Scientist: The target is a DUF695 domain-containing protein from Gammaproteobacteria, possibly just one domain of it: MLKKLFGKKEELKENEVRVVIPEEEFGILEWKEDDLPCIGVLNSALKDFEPKKIFSWHLSVIIDYEELIDKGMPSQEERDIVDPFCDQLDEEIKAGGNALFLIRETWNGTRRMVWRVYDPEIADSHLKYILEHHRYPRQFDYHMAQDMEWEQAKWYFNQIKT

The starting design is an 86-residue minibinder: MKKVDSLEGLREAIRELAEALEVEDEELIEETIEYVIDALEEHPEVNEVLVDAFTDKESGDKVLVAVLIKVEDGEPEYLFIKLRLN

In silico complex, binder last:
């Protein structure tokens, strides 16, 4: 028994970090930004997740819809194009446990996907590959900044009534 | 990140990544490979191993990342290993 648990307590070396990523739990958030509706799907399992600080990078990918219906919302045809790309991107960004999905937002003709990232070079390299090989159905941009205290996530978690 | 199915595949993947970063220290490459293999042997519960390598933008260091993944019913468990190649 001690030998089986050995790597969990005594054998973690200075180059090693152990993480258990919780199963995703989704809550819907609704608010207004610039008088337009914003609909968010938040991974609420991250509210109490630890160790938060090792996922210190806030990655935001913003995808432009081309066909809108009302109040900046995409048509069903746009969703049919963009949703599979977002699903694939989410899987790829999270690969190897390098990222935690935080929230996706629909607002003003855009889809915003947000992750908390462990190693920014892995994520940046993948996104550059996608851009270089034109493997996207809609124009997108991304921004990644270090945010060790998860300041950019606090507002989202505070919208969950406790 | 590159999924690896065997110990020979792991060796090949790490050498390929190190070559792509123009790592010249063959002894360090071998030590890195053996480190990851030793870690894998110490964690027999691991189902999956992923590897990648890059140059850290801030430090300029060449870095290999290996992720050993244990997947059971429920929450997956990850062991992140980060090693300098220079």

How does it sit on the target?

Colleague: Its third strand pairs with a target strand, making backbone hydrogen bonds to target N15, V17, V19 and I21. Binder side chains also reach the target's G96 loop and the stretch from Y118 to I122. All the complexes here are computed models, so every outcome is a prediction rather than a measurement.

Scientist: The first round makes the binder mutations F80H and K82Q. What happens?

Colleague: They are expected to reduce affinity sharply. Binder F80 lies against target V19, F55, G97 and Y118, while K82 forms a salt bridge with target D119. Losing a hydrophobic ring or a charge could each matter, but the variant cannot be placed reliably.

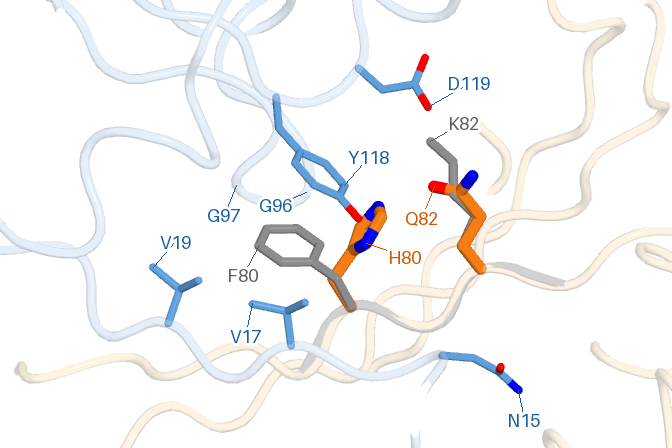
F80H and K82Q overlaid on the earlier pose near target V19, Y118 and D119, with old side chains gray, new ones orange and target residues blue. Here and below, any dashes link polar atoms that lie close in one sampled model; the text counts only contacts that most of the models share.

Scientist: What about Y35E with F80L?

Colleague: That pair is predicted to destabilize the complex greatly. Binder Y35 hydrogen-bonds to target N15 and E16, and a glutamate might repel the latter. Leucine may also underfill the ring's space, though there is no dependable model to check.

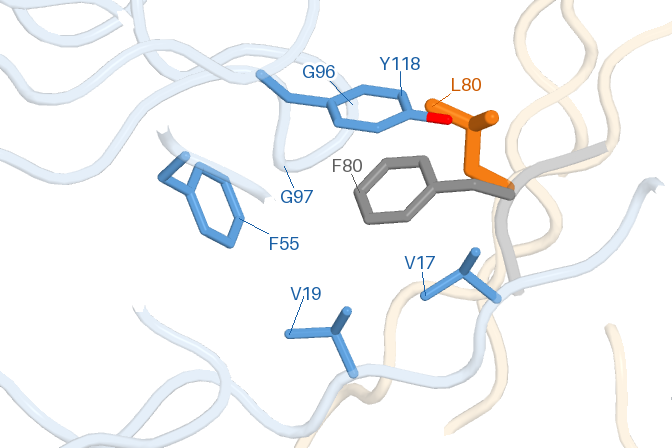
F80L overlaid on the earlier pose, among target V19, F55 and Y118.

Scientist: And H43Q with P76I?

Colleague: Affinity is expected to fall steeply. Binder H43 only grazes target G7 and R18, and P76 bonds to target I21 through the backbone. The variant's placement is uncertain, and these contacts don't explain so large a loss.

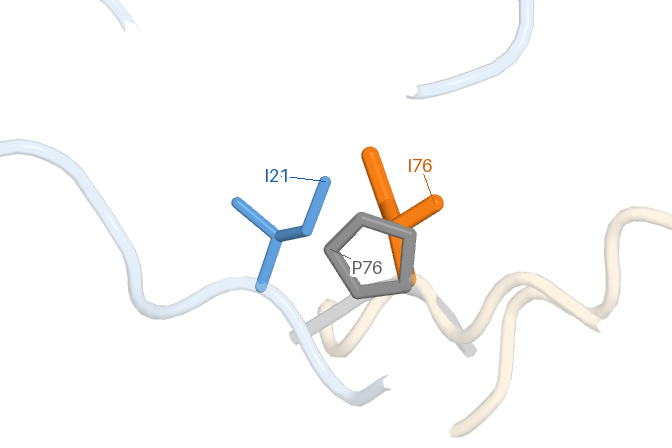
P76I overlaid on the earlier pose beside target I21.

Scientist: What does F80Y do alone?

Colleague: It is predicted to destabilize the complex severely, leaving no convincing binding mode. Only a hydroxyl is added, which suggests that the patch around target F55 and Y118 tolerates little extra polarity or length. The start remains the working design.

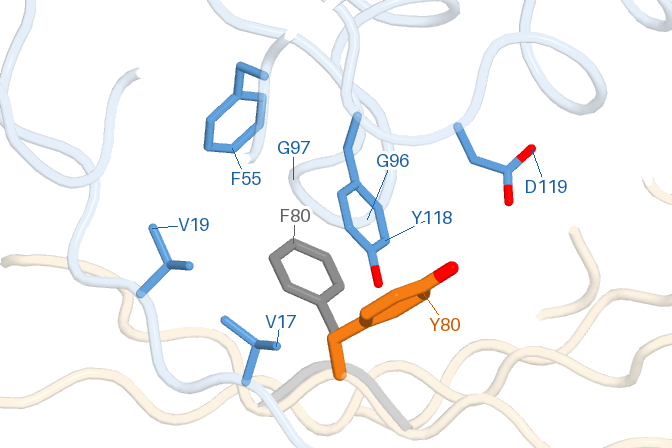
F80Y overlaid on the earlier pose near target F55, G97 and Y118.

Scientist: How does L50Y fare, in the first strand?

Colleague: It is expected to enhance affinity greatly, and becomes the working design. Leucine hardly reaches target A95 and G96, whereas tyrosine rests on both. Binder M1, D52 and K57 also gain packing against target G96, I122 and E121, respectively, so the benefit may reflect how the whole binder settles.

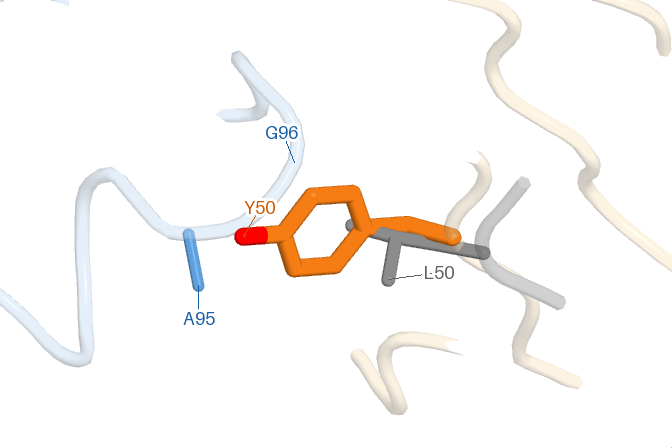
L50Y beside target A95 and G96.

Scientist: What about F54K on that background?

Colleague: Predicted affinity is essentially unchanged, so it isn't kept. Phenylalanine covers target D119, E121 and I122. Lysine forms salt bridges with the two acids but leaves the isoleucine, and binder K57 loses its bridges to target E121 and D124. The gains and losses may cancel.

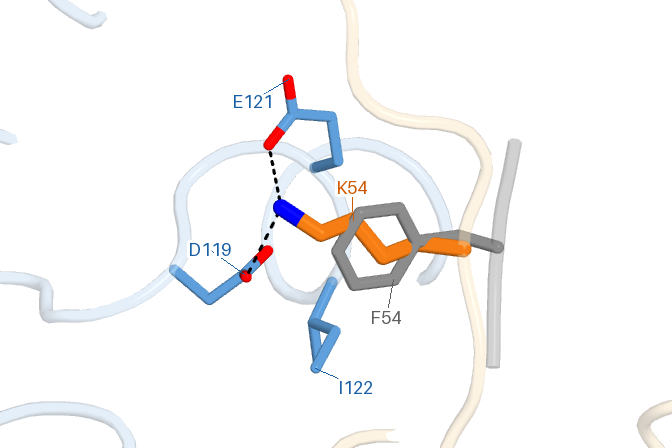
F54K with target D119, E121 and I122.

Scientist: The next round combines F54Y and Y78V.

Colleague: Together they are predicted to stabilize the complex, and both carry forward. Binder Y54 preserves the ring's packing and adds a hydrogen bond to target D119. V78 gives up target G96 and G97 but still touches I21 and bonds to the V19 backbone. The new hydrogen bond or valine's preference for strands could be responsible.

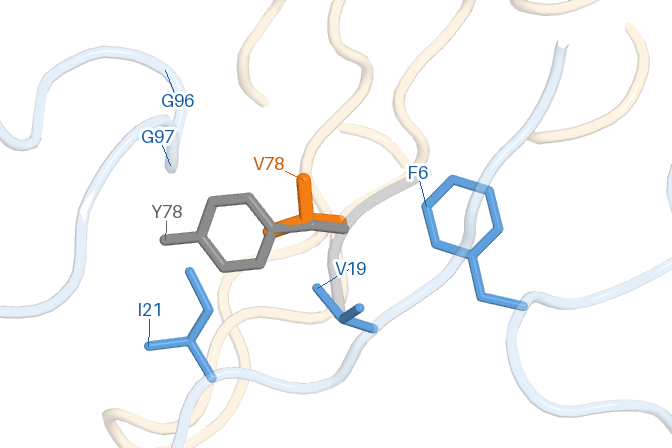
Y78V near target V19, I21, G96 and G97.

Scientist: What if position 50 turns acidic, with Y50E?

Colleague: That is expected to reduce affinity. Glutamate trades the packing on target A95 and G96 for a hydrogen bond to the G96 backbone, and binder M1 loses touch with that glycine. The bond may not repay the cost of drawing a charge out of water.

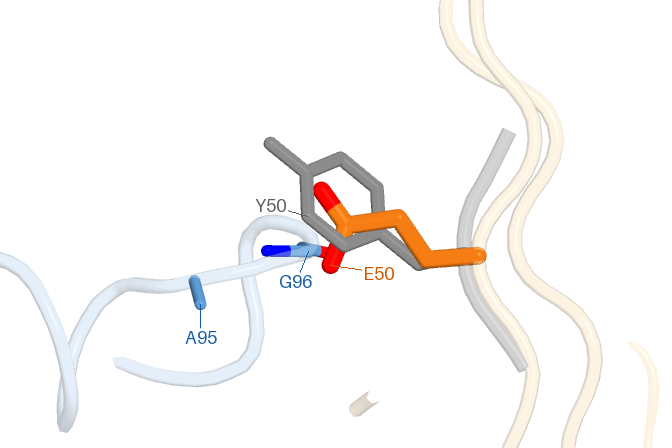
Y50E beside target A95 and G96.

Scientist: And the loop mutations E45Y and K57R?

Colleague: The complex is predicted to be about as stable, and neither is retained. Binder position 45 goes from brushing target L5 and F6 to having no lasting contact. Arginine adds a backbone hydrogen bond to target E121 but otherwise mimics lysine, bridging to E121 and D124 while sitting near the target's positive K128.

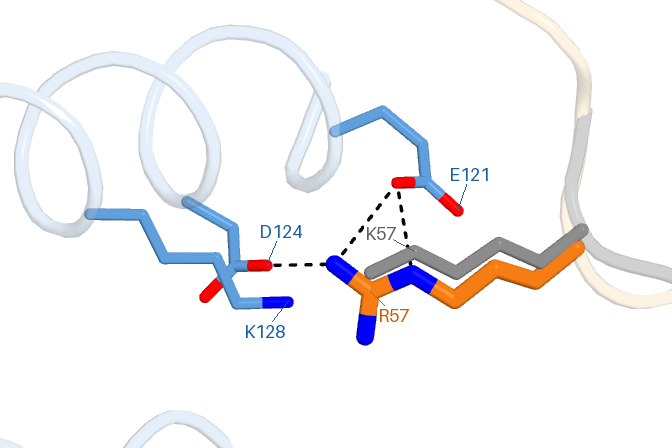
K57R with target E121, D124 and K128.

Scientist: What comes of P44Y with F80Y?

Colleague: A large reduction in affinity is expected. Binder position 44, previously free of steady contacts, now hydrogen-bonds to target E16, and Y80 bonds to the backbone of target G97. However, the binder shifts, its M1 loses packing and its Y35 releases target N15. The new bonds apparently fail to compensate.

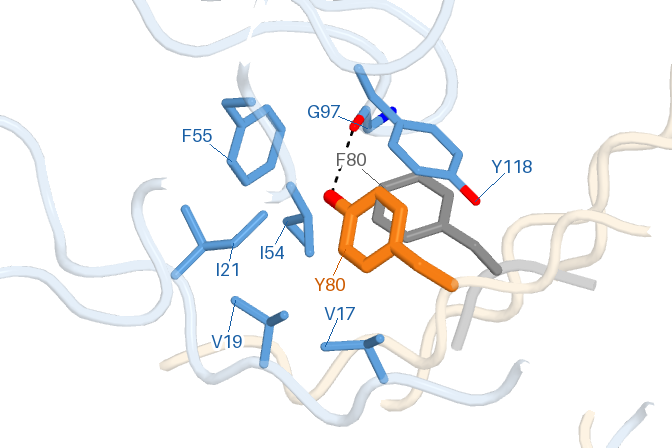
F80Y among target V19, I54, F55, G97 and Y118.

Scientist: And F80R?

Colleague: It is predicted to destabilize the complex heavily. The binder adopts a different pose, with arginine just skimming target I28 and E30. The backbone bond to target V17 and the ring's packing are gone, probably because a charge suits that hydrophobic patch poorly.

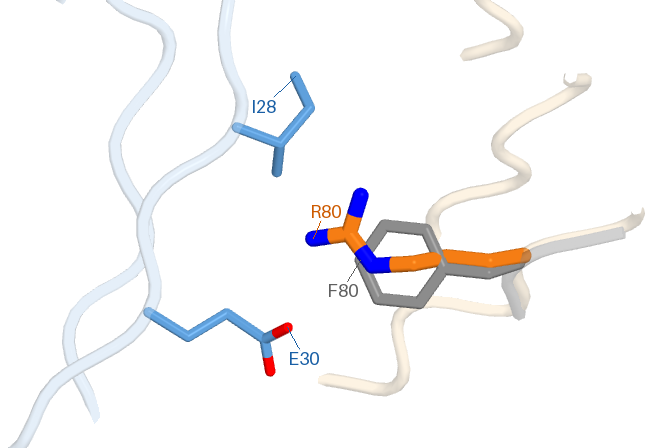
F80R near target I28 and E30, with the old binder overlaid on the new pose.

Scientist: What about D52K with Y54F?

Colleague: Expected affinity drops sharply. Binder position 52 still contacts target I122, but F54 loses the hydrogen bond to target D119 and nearly all its packing. Binder Y50 also slips off target A95. Phenylalanine packs well in earlier designs, so the missing hydroxyl may be only part of the cause.

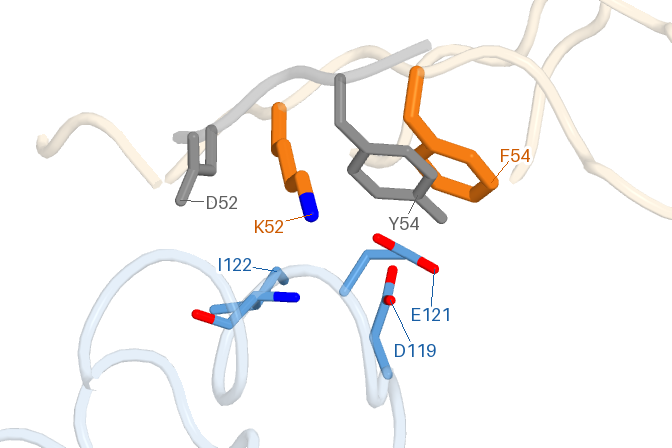
Y54F and D52K near target D119, E121 and I122.

Scientist: Then comes V67S with P76K.

Colleague: This pair is expected to enhance affinity and joins the working design. Where valine scarcely meets target G96, serine sits against it and hydrogen-bonds to its backbone, which glycine leaves accessible. Binder K76 keeps the backbone bond to target I21 but loses proline's packing, while V78 gains contact with target V19. Neither mutation can be credited alone.

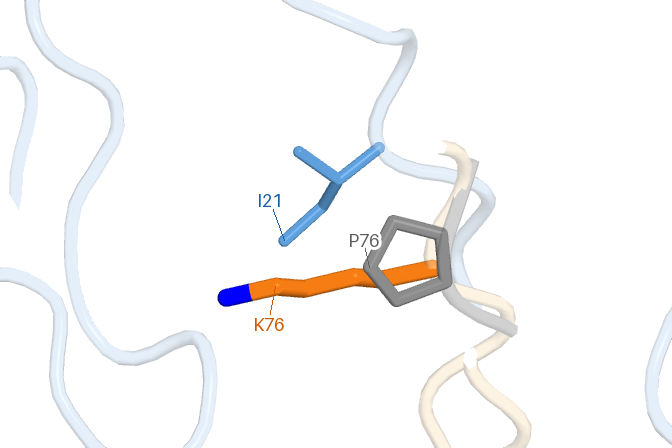
P76K beside target I21.

Scientist: How do Y35W and K57H compare?

Colleague: They leave predicted stability about level and aren't adopted. Tryptophan exchanges hydrogen bonds to target N15 and E16 for packing on K13 and N15. Histidine gives up the salt bridges to target E121 and D124, but hydrogen-bonds to E121 and removes a like charge near K128. These look like balanced trades.

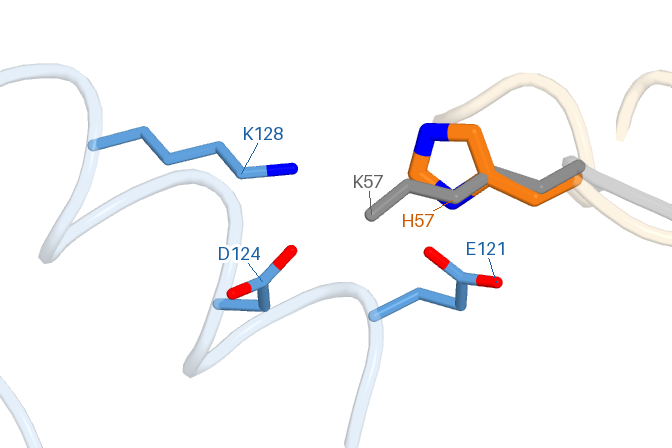
K57H with target E121, D124 and K128.

Scientist: What if Y50G removes that side chain entirely?

Colleague: Little change in affinity is expected, and tyrosine stays. Glycine loses the packing on target A95 and G96, so the contacts don't explain the tolerance. Perhaps binder S67 now helps hold that loop. In this background, at least, the ring appears dispensable.

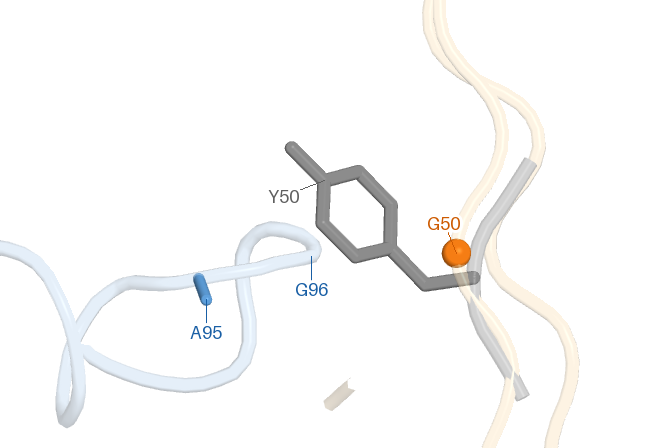
Y50G beside target A95 and G96.

Scientist: And V65N, in the second strand?

Colleague: It is predicted neither to stabilize nor to destabilize the complex appreciably, so valine remains. Asparagine keeps the contact with target I122 and adds a hydrogen bond to D119, which may merely replace bonds to water.

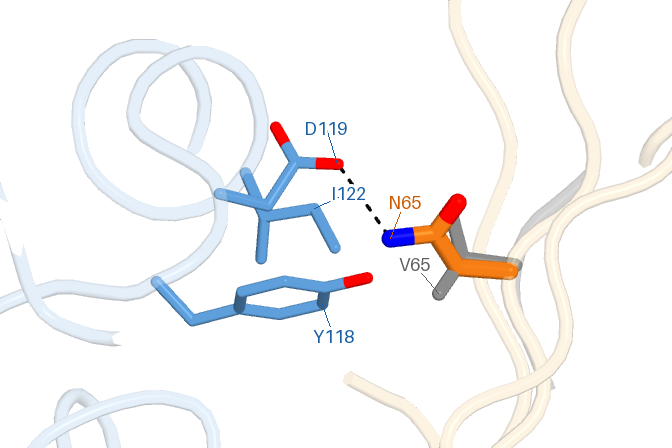
V65N near target Y118, D119 and I122.

Scientist: What about E45Q with E77D?

Colleague: Expected affinity holds steady, and the working design is unchanged. Binder position 45 stays marginal. D77 turns faint contacts into a salt bridge with target R18 and packing on V20, but binder E75 and V78 lose their packing on target V20 and V19, possibly offsetting that.

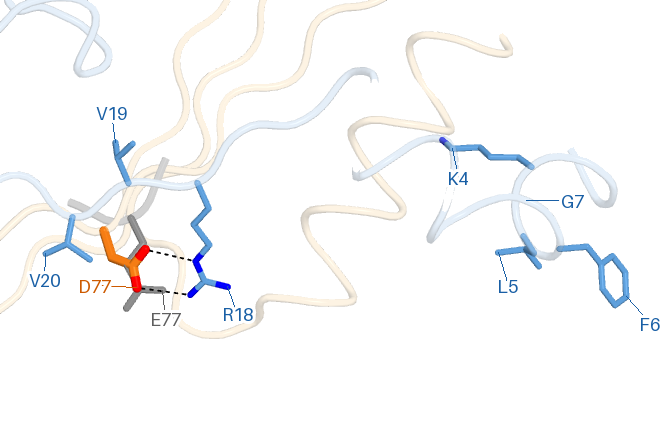
E77D near target R18, V19 and V20.

Scientist: And Y50F with F80E?

Colleague: They are predicted to destabilize the complex. Binder F50 keeps tyrosine's contacts with target A95 and G96. E80 retains the backbone bond to target V17, but packs only against Y118, where phenylalanine also meets V17, F55, G97 and N98. That makes glutamate the likelier cause, though it isn't isolated.

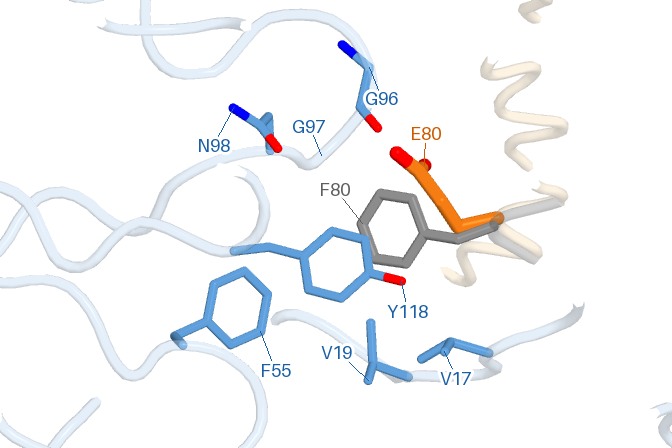
F80E among target V17, F55, G97, N98 and Y118.

Scientist: Which design comes out best overall?

Colleague: The one carrying L50Y, F54Y, V67S, P76K and Y78V: MKKVDSLEGLREAIRELAEALEVEDEELIEETIEYVIDALEEHPEVNEVYVDAYTDKESGDKVLVASLIKVEDGEKEVLFIKLRLN

Its interface is modeled with confidence, and together these mutations are expected to enhance affinity greatly over the start.

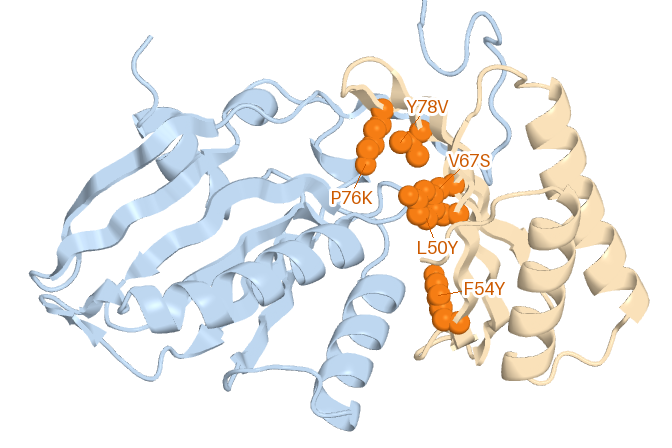
The final complex, with the target pale blue, the binder pale orange and side chains that differ from the start as orange spheres.

Scientist: So what does this target want from a binder?

Colleague: The predictions favor a strand whose positions 76, 78, 80 and 82 pair with the backbone of target I21, V19, V17 and N15. The clearest preference is phenylalanine at binder position 80, against target F55, G97 and Y118. Every variant replacing it fares worse, even with tyrosine alone.

Around that anchor, they favor binder Y54 and K82 beside target D119, valine at 78, and serine at 67 against target G96 together with lysine at 76, although the evidence for these comes from paired mutations. Tyrosine at binder position 50 beats leucine and glutamate, yet glycine matches it in the final background.

They argue against an acid at binder position 50 and against the pairs D52K with Y54F and H43Q with P76I. New polar contacts from binder positions 57, 65 and 77 bring no clear predicted gain, so weigh each added bond against the contacts it displaces.